# Nanobody substitutions against bacterial holo-[acyl-carrier-protein] synthase

The target, holo-[acyl-carrier-protein] synthase: MRIGCDIVQVSKFEEKIHCKEYLLVRIFTEHELASSYSSASLAGRFALKEAVMKALGISAGNWLTIEVVNKPNGKPYCKFLSQEIQHSILGQDVSISHDGDYAMAVSTFILKESYDSQ

The starting binder, a 120-residue nanobody: QVQLVETGGGLVQAGGSLRLSCAASGNLSSIDVMGWFRQAPGKQRELVAAIRNSGSTYYADSVKGRFTISRDNTKGSVYLQMNSLKPEDTAVYYCAAIDSSKELDDSAYWGRGTQVTVSS

The two are predicted to dock like this:
């Protein structure tokens, strides 16, 4: 089982996006941007991508290889552009929480033994 | 190492159309996203449309259904077809290329911009 977490200060994320709006297309896929999330929600989804990268050992800078979508019940889950990674995942659970000026995300994955082998 | 040149701006009456072109040159091997931004006087620069190497596109709500971004894979050129133009679309339009190999905070190359003016 793999786990990763991350915390993002919402106001700092919002200021960065306000000053350098091109970062939206560097971090988020077109489907994520089209979903009309608030900047606070985008900060949480950024935190989730960071948490996923830590859990799965995905190199820094690869935010676009992870797409955060909502299940019909509104719960987030992650899709992966890499077929190797997507095929390796037996199960995932992720969560985003906001409190005050902070967003926190946690991700857990159950992987096939061939992916986890030493 | 990327140079971007916008063309196709100008003066047009409301309801008219323009087509912006962006010619990219230099080392494009790390460019994953190209897009169009605009800045009206006294306003911050805003994202208008983007296109990825995969062909996937994004449009701001204010331009959906009126603007179309496209890419010529053989030339490395990006285009913005702007239809049903409104006075509110008046701005300087900038082409941008996003370099996936650069630090997050400094990952964009910019053109010098082209003026679009929509008169009533």
């Amino acid at each position: 089982m793999r786990i990763g977490c991350d915390i993002v200060q919402v106001s700092k994320f919002e200021e960065k996006i306000h000053c350098k709006e091109y970062l939206l297309v560097r971090i988020f896929t077109e489907h994520e941007l089209a979903s009309s999330y608030s900047s606070a929600s985008l900060a949480g989804r950024f935190a989730l991508k960071e948490a996923v990268m830590k859990a799965l050992g995905i190199s820094a800078g690869n935010w676009l290889t992870i797409e955060v979508v909502n299940k019909p019940n509104g719960k987030p889950y992650c899709k992966f552009l890499s077929q190797e990674i997507q095929h390796s995942i037996l199960g995932q659970d992720v969560s985003i929480s906001h409190d005050g000026d902070y967003a926190m995300a946690v991700s857990t994955f159950i992987l096939k033994e061939s992916y986890d082998s030493q | 190492q990327v140079q971007l040149v916008e063309t196709g701006g100008g003066l047009v009456q409301a309801g008219g159309s323009l087509r912006l072109s962006c010619a990219a040159s230099g080392n494009l091997s790390s460019i994953d996203v190209m897009g169009w931004f605009r800045q009206a006087p006294g306003k911050q620069r805003e994202l208008v449309a983007a296109i990825r190497n995969s062909g996937s596109t994004y449009y701001a709500d204010s331009v959906k259904g009126r603007f179309t971004i496209s890419r010529d894979n053989t030339k490395g050129s990006v285009y913005l077809q702007m239809n049903s133009l409104k006075p509110e679309d008046t701005a300087v339009y900038y082409c941008a290329a996003i370099d996936s190999s650069k630090e997050l905070d400094d990952s964009a190359y910019w053109g010098r911009g082209t003026q679009v003016t929509v008169s009533s």

The site is mostly helical, spanning target residues K16 to L33 plus W63 and L64. The binder meets it with all three CDR loops and part of its framework. Numbering is sequential along each chain and follows no antibody scheme.

All structures here are computed, so read every effect on binding as a prediction, never a measurement. Each round makes substitutions in the template, the best binder so far.

## Round 1: I98L and S107Y

Does the I98L, S107Y variant bind more tightly than the template? No, it is predicted to bind far less tightly.

In the template's CDR3, I98 rests against target Y22, V25 and R26, and S107 against target R26. The variant cannot be placed reliably, so its contacts are unknown. Leucine's different branching or tyrosine's bulk may disturb the fit.

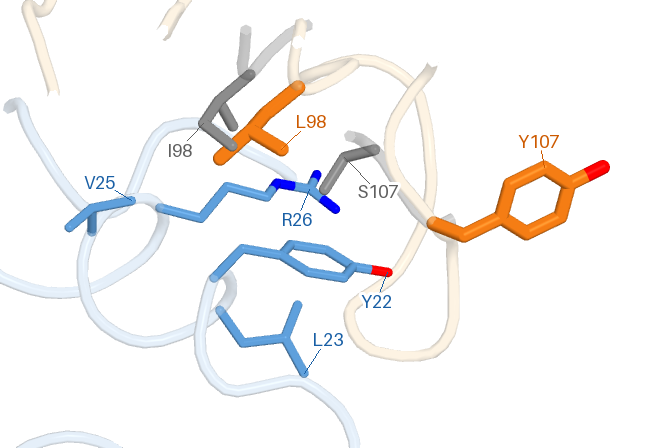
I98L and S107Y near target Y22, V25 and R26, with old side chains gray, new ones orange and target residues blue. Only one of the repeated predictions is pictured each time, with dashes for its possible hydrogen bonds; some don't hold up in repeat predictions, and the text doesn't count them.

## Round 2: D105K and S107L

Do D105K and S107L make a better or a worse binder? A much worse one, by prediction.

Binder D105, in CDR3, forms a salt bridge with target K16 and backbone hydrogen bonds with target K20 and Y22. No dependable binding arrangement emerges for the variant. Lysine could repel K16, though the larger side chain at 107 may also contribute.

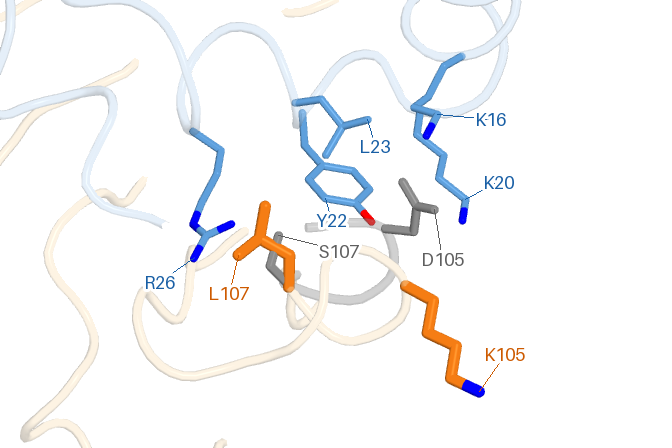
D105K and S107L overlaid on the template's pose, near target K16, K20, Y22 and R26.

## Round 3: S101T and S107N

Do S101T and S107N give the target a stronger partner? No, a far weaker one is expected.

Binder S101, in CDR3, has no lasting target contact, while S107 lies against target R26. Both substitutions are modest and polar, yet the variant's placement is uncertain. The contacts do not explain why.

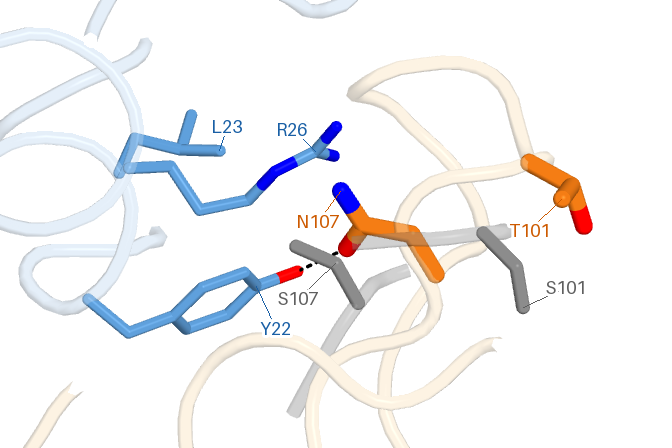
S101T and S107N near target Y22, L23 and R26.

## Round 4: V33N and A108L

Do V33N and A108L tighten binding? No, modelled binding is far looser.

Binder V33, in CDR1, meets target V25, and A108, in CDR3, meets target Y22. The variant finds no convincing position. Asparagine may suit a hydrophobic neighbor poorly, or leucine may crowd the ring.

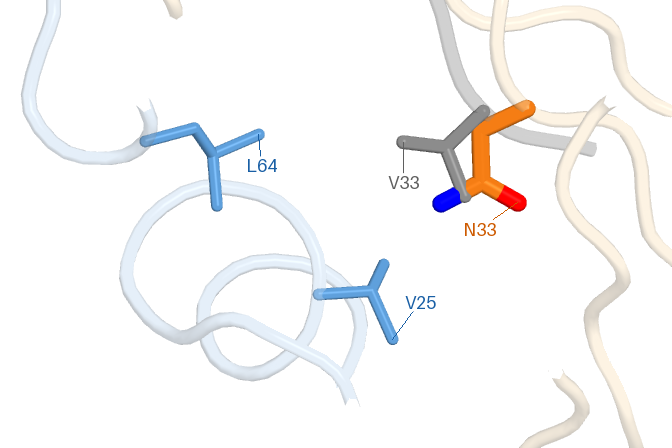
V33N near target V25 and L64.

## Round 5: S56A and S100R

Is the binder better or worse with S56A and S100R? Better, according to the prediction.

In CDR2, alanine at 56 gives up serine's hydrogen bond to target E30 but stays against that residue. In CDR3, R100 keeps the backbone hydrogen bond to target R26. Elsewhere, binder A50 gains contact with target V25 as I98 loses it. Binder S107 gains a backbone hydrogen bond to target Y22, and E46 loses one to target E21.

This suggests a small resettling of the interface, which neither substitution can claim alone. The variant becomes the template.

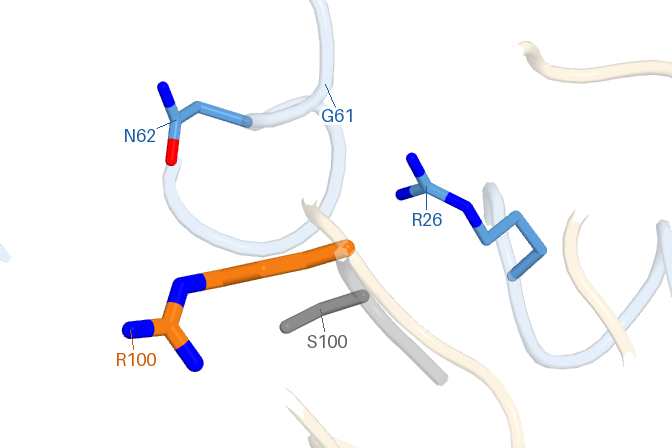
S100R near target R26, G61 and N62.

## Round 6: T57L and I98T

Does the target gain a stronger partner from T57L and I98T? No, a much weaker one is predicted.

Binder T57, in CDR2, only grazes target E30, whereas I98 lies against target Y22 and R26. The variant's position is unresolved. Threonine offers less hydrophobic surface, and both replacements of I98 appear in poor variants, so isoleucine may fit particularly well. Neither is tested alone.

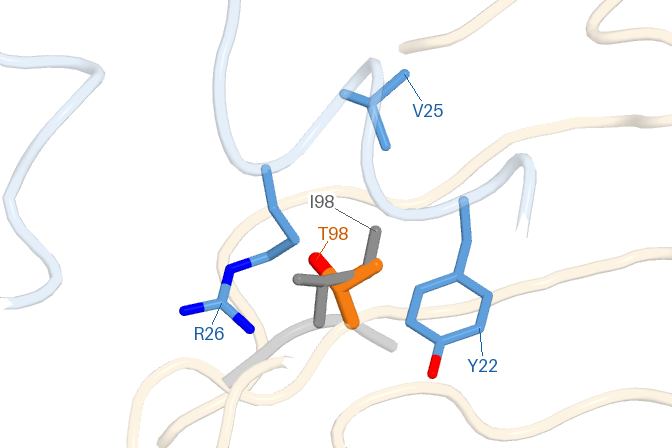
I98T near target Y22, V25 and R26.

## Round 7: D32N, D99A and D106R

Is binding tighter with D32N, D99A and D106R? No, it is expected to be much looser.

In this template, binder D32 (CDR1), D99 and D106 (both CDR3) only brush target L64, R26 and Y22, respectively. No reliable complex emerges. Removing these acids and adding arginine may be unfavorable at a site bearing target K16, K20 and R26.

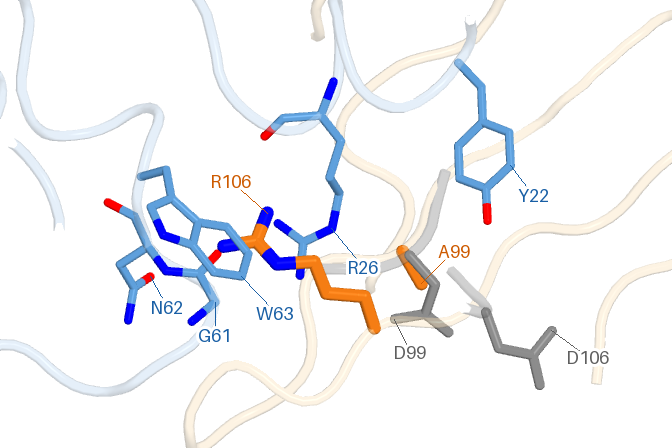
D99A and D106R overlaid on the template's pose, near target Y22, R26 and W63.

## Round 8: D32M and A50M

Do D32M and A50M improve or worsen the binder? They worsen its predicted binding.

Where binder D32 skims target L64, M32 lies against both L64 and target R26. In CDR2, M50 touches target V25, as alanine does. Binder L104 gains contact with target R26, but S107 loses its backbone hydrogen bond to target Y22. The longer side chains may add contact at the expense of fit nearby.

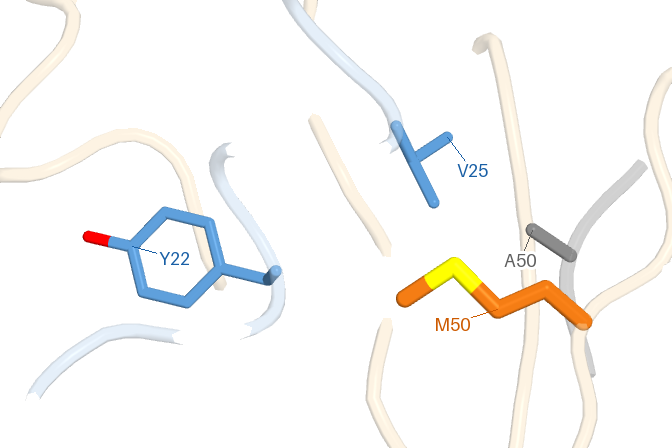
A50M near target Y22 and V25.

## Round 9: L104D and D105S

Do L104D and D105S offer the target a stronger partner? No, the computed partner is far weaker.

Binder L104, in CDR3, sits on a hydrophobic patch of target L23, I27 and W63, while D105 pairs with target K16. The variant cannot be positioned with confidence. Aspartate is a poor chemical match for the patch and serine cannot form the salt bridge, but their effects are not separated here.

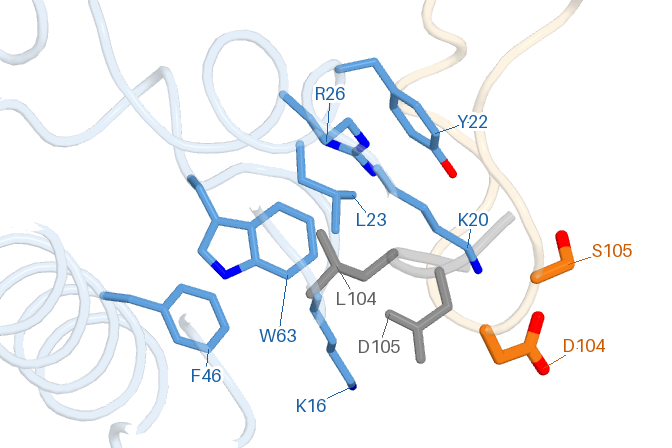
L104D and D105S overlaid on the template's pose, near target K16, L23 and W63.

## Round 10: R100P and L104F

Does the R100P, L104F variant hold the target more tightly? No, less tightly in the prediction.

Binder P100 preserves the backbone hydrogen bond to target R26. F104 retains leucine's contacts with target L23, I27 and W63 and adds target R26. However, binder V33 and A50 both lose touch with target V25. The ring appears to fit locally, but either substitution might shift the binder.

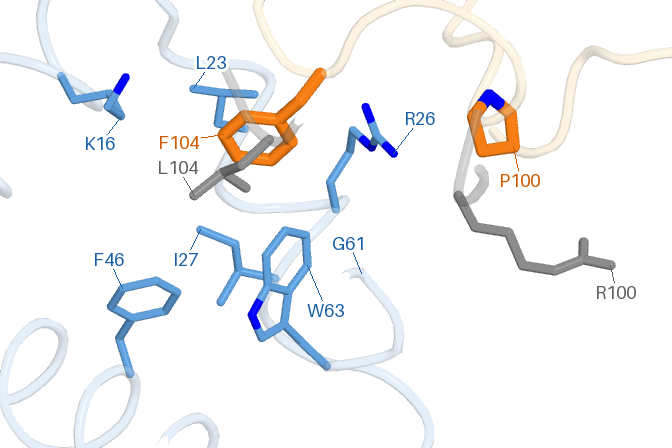
R100P and L104F near target L23, R26, I27 and W63.

## Round 11: R52Y, L104D and S107E

Do R52Y, L104D and S107E yield a better or a worse binder? A far better one, as modelled.

Binder R52, in CDR2, forms a salt bridge with target E30, hydrogen-bonds to the backbone of target V25 and F28, and touches target T29 and L64. Y52 gives up the salt bridge and the V25 bond, keeps the F28 bond, and lies against V25, T29, E30 and L64.

The other changes cost contacts. Binder D104 has no lasting hold on the hydrophobic patch, and E107 loses serine's hydrogen bonds to target Y22 and R26. Binder L47 loses its packing against target E21, and D105 its backbone bond to target K20.

Tyrosine's broad ring is therefore the likeliest source of the gain, though it is not tested alone. L104D also appears in round 9, which casts more suspicion on D105S there. All three substitutions enter the template.

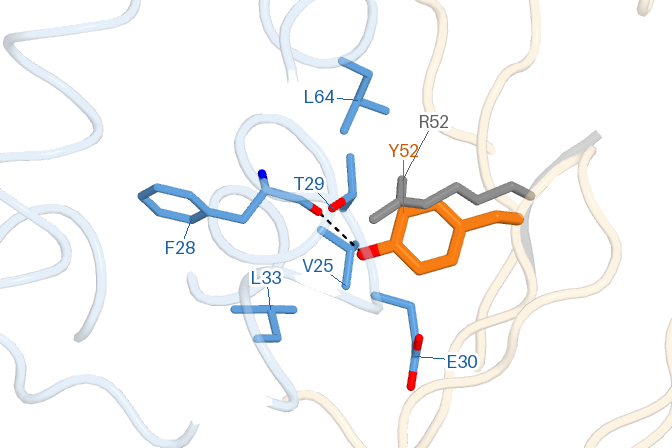
R52Y near target V25, F28, T29, E30 and L64.

## Round 12: A56R, E103L and D106M

Do A56R, E103L and D106M make a stronger partner for the target? No, a far weaker one is predicted.

Binder A56 sits against target E30, E103 in CDR3 skims target A60 and G61, and D106 now makes a backbone hydrogen bond to target Y22. The variant's placement is unreliable. Arginine could in principle pair with E30 but may lack room, and losing the acids may unsettle CDR3.

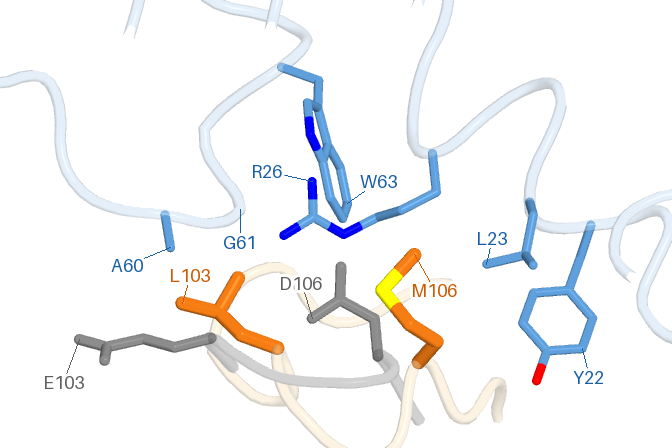
E103L and D106M near target Y22, R26, A60 and G61.

## Round 13: A56F, Y58R and D99E

Do A56F, Y58R and D99E strengthen the grip? No, the computed grip is much weaker.

In CDR2, binder Y58 rests on target L33 and A56 on target E30, while D99 in CDR3 hardly reaches target R26. No trustworthy arrangement emerges. Position 56 may again be crowded, or arginine may replace the ring poorly beside leucine.

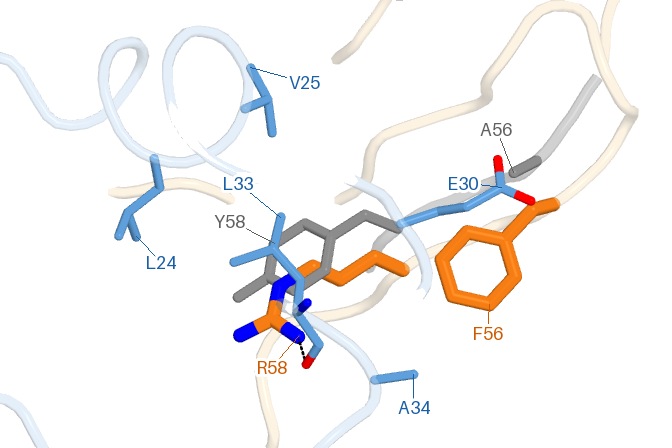
A56F and Y58R near target E30 and L33.

## Round 14: S30G and E103P

Do S30G and E103P leave the binder better or worse? Much worse, the prediction says.

Binder S30, in CDR1, has no persistent target contact, and E103 only brushes target A60 and G61. Those contacts cannot explain why the variant's position becomes uncertain. Glycine loosens a backbone and proline restricts it, so loop shape may be responsible.

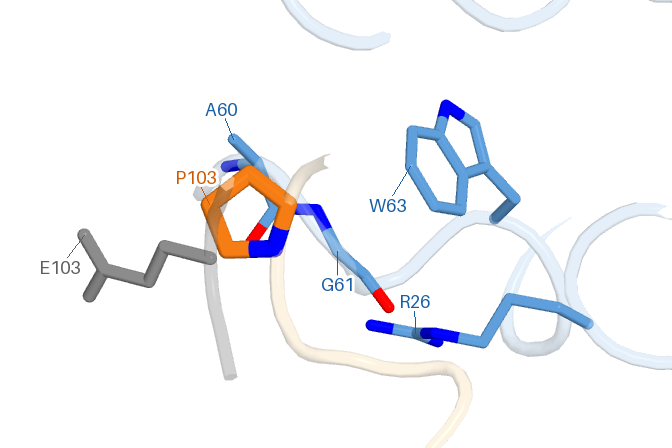
E103P overlaid on the template's pose, near target A60, G61 and W63.

## Round 15: R100N, D105Y and A108F

Does the target get a stronger partner with R100N, D105Y and A108F? No, expect a much weaker one.

Here binder R100 lightly touches target R26, G61 and N62, A108 grazes target Y22, and D105 pairs with target K16. The variant has no dependable placement. Every replacement of D105 removes its negative charge and accompanies a large drop, suggesting that the salt bridge matters, though other substitutions are always present.

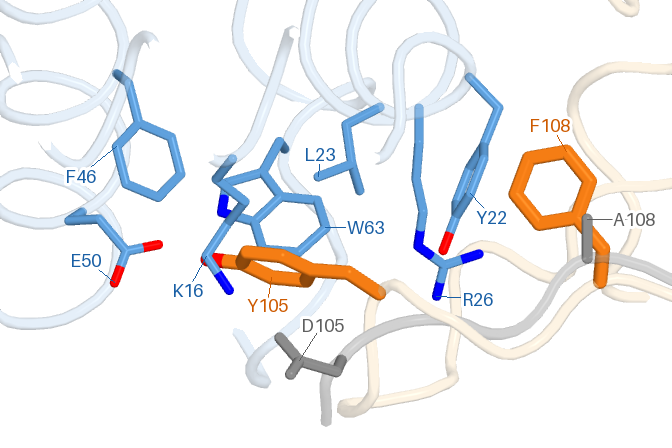
D105Y and A108F near target K16, Y22 and R26.

## Round 16: E103A and D106N

Does the E103A, D106N variant bind more tightly? No, far less tightly by prediction.

Binder E103 skims target A60 and G61, and D106 bonds to target Y22 through the backbone, which asparagine could in principle also do. Yet the complex is left unresolved. Both substitutions remove negative charge, perhaps altering CDR3's shape or its attraction to the site.

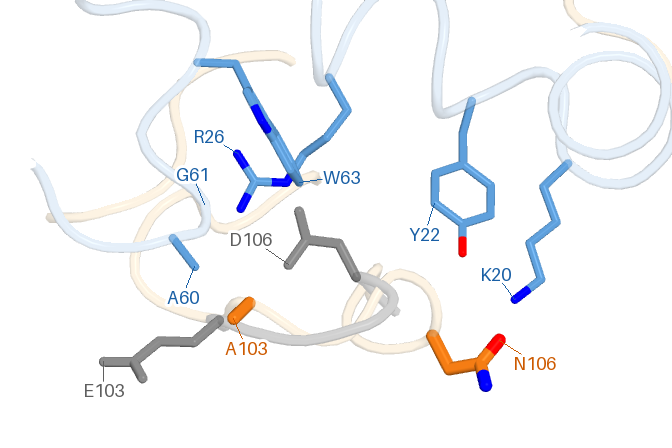
E103A and D106N overlaid on the template's pose, near target K20, Y22, R26 and G61.

## Round 17: D104W and E107S

Is the D104W, E107S variant a better or a worse binder? A better one, as computed.

Where binder D104 has no stable contact, W104 lies against target K16, L23, I27 and W63. Its large ring plausibly suits both the hydrophobic patch and the lysine's aliphatic stem. Unlike E107, which only grazes target Y22, the restored serine makes a backbone hydrogen bond to it. Binder D105 also regains its backbone bond to target K20. Either substitution may contribute, and both are kept.

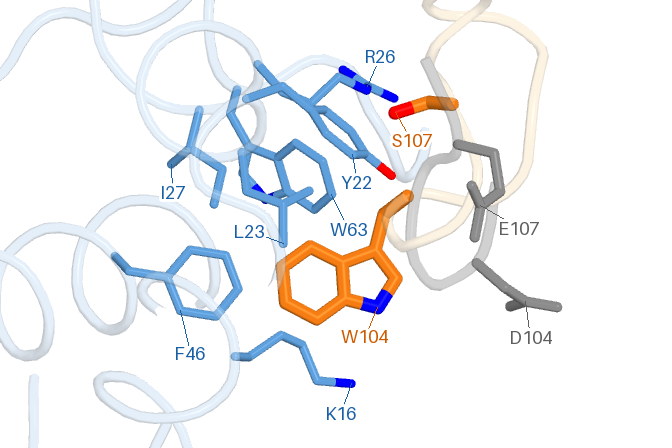
D104W and E107S, with the previous binder overlaid on the new pose, near target K16, Y22, L23, I27 and W63.

## The final binder

The best design overall: QVQLVETGGGLVQAGGSLRLSCAASGNLSSIDVMGWFRQAPGKQRELVAAIYNSGATYYADSVKGRFTISRDNTKGSVYLQMNSLKPEDTAVYYCAAIDRSKEWDDSAYWGRGTQVTVSS

It differs from the start by R52Y, S56A, S100R and L104W. Its predicted binding is far better, and its interface is modelled with confidence.

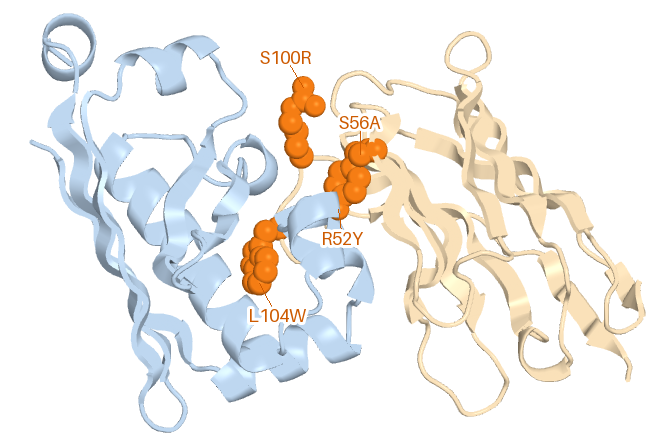
The final complex, with the target pale blue, the binder pale orange and side chains that differ from the start as orange spheres.

## What this target wants

The predictions favor aromatic side chains at two binder positions: tyrosine at 52, against target V25, T29, E30 and L64, and tryptophan at 104, against target K16, L23, I27 and W63. Beside the tryptophan, they favor aspartate at 105 to pair with target K16.

Target Y22 is a hub, contacted by binder F37, I98, A108 and W110 and hydrogen-bonded through the backbone at 105 to 107. The favored design keeps compact V33 and A50 against target V25, small A56 against target E30, and aromatic Y58 against target L33. Binder R100 holds target R26 through a backbone bond, while framework Q44 and L47 hydrogen-bond to target H18 and E21.

The predictions discourage replacing I98, adding bulk at 50, 56 or 108, and removing the CDR3 acids at 103, 105 and 106. Because substitutions always come in combination, each of these preferences remains an inference.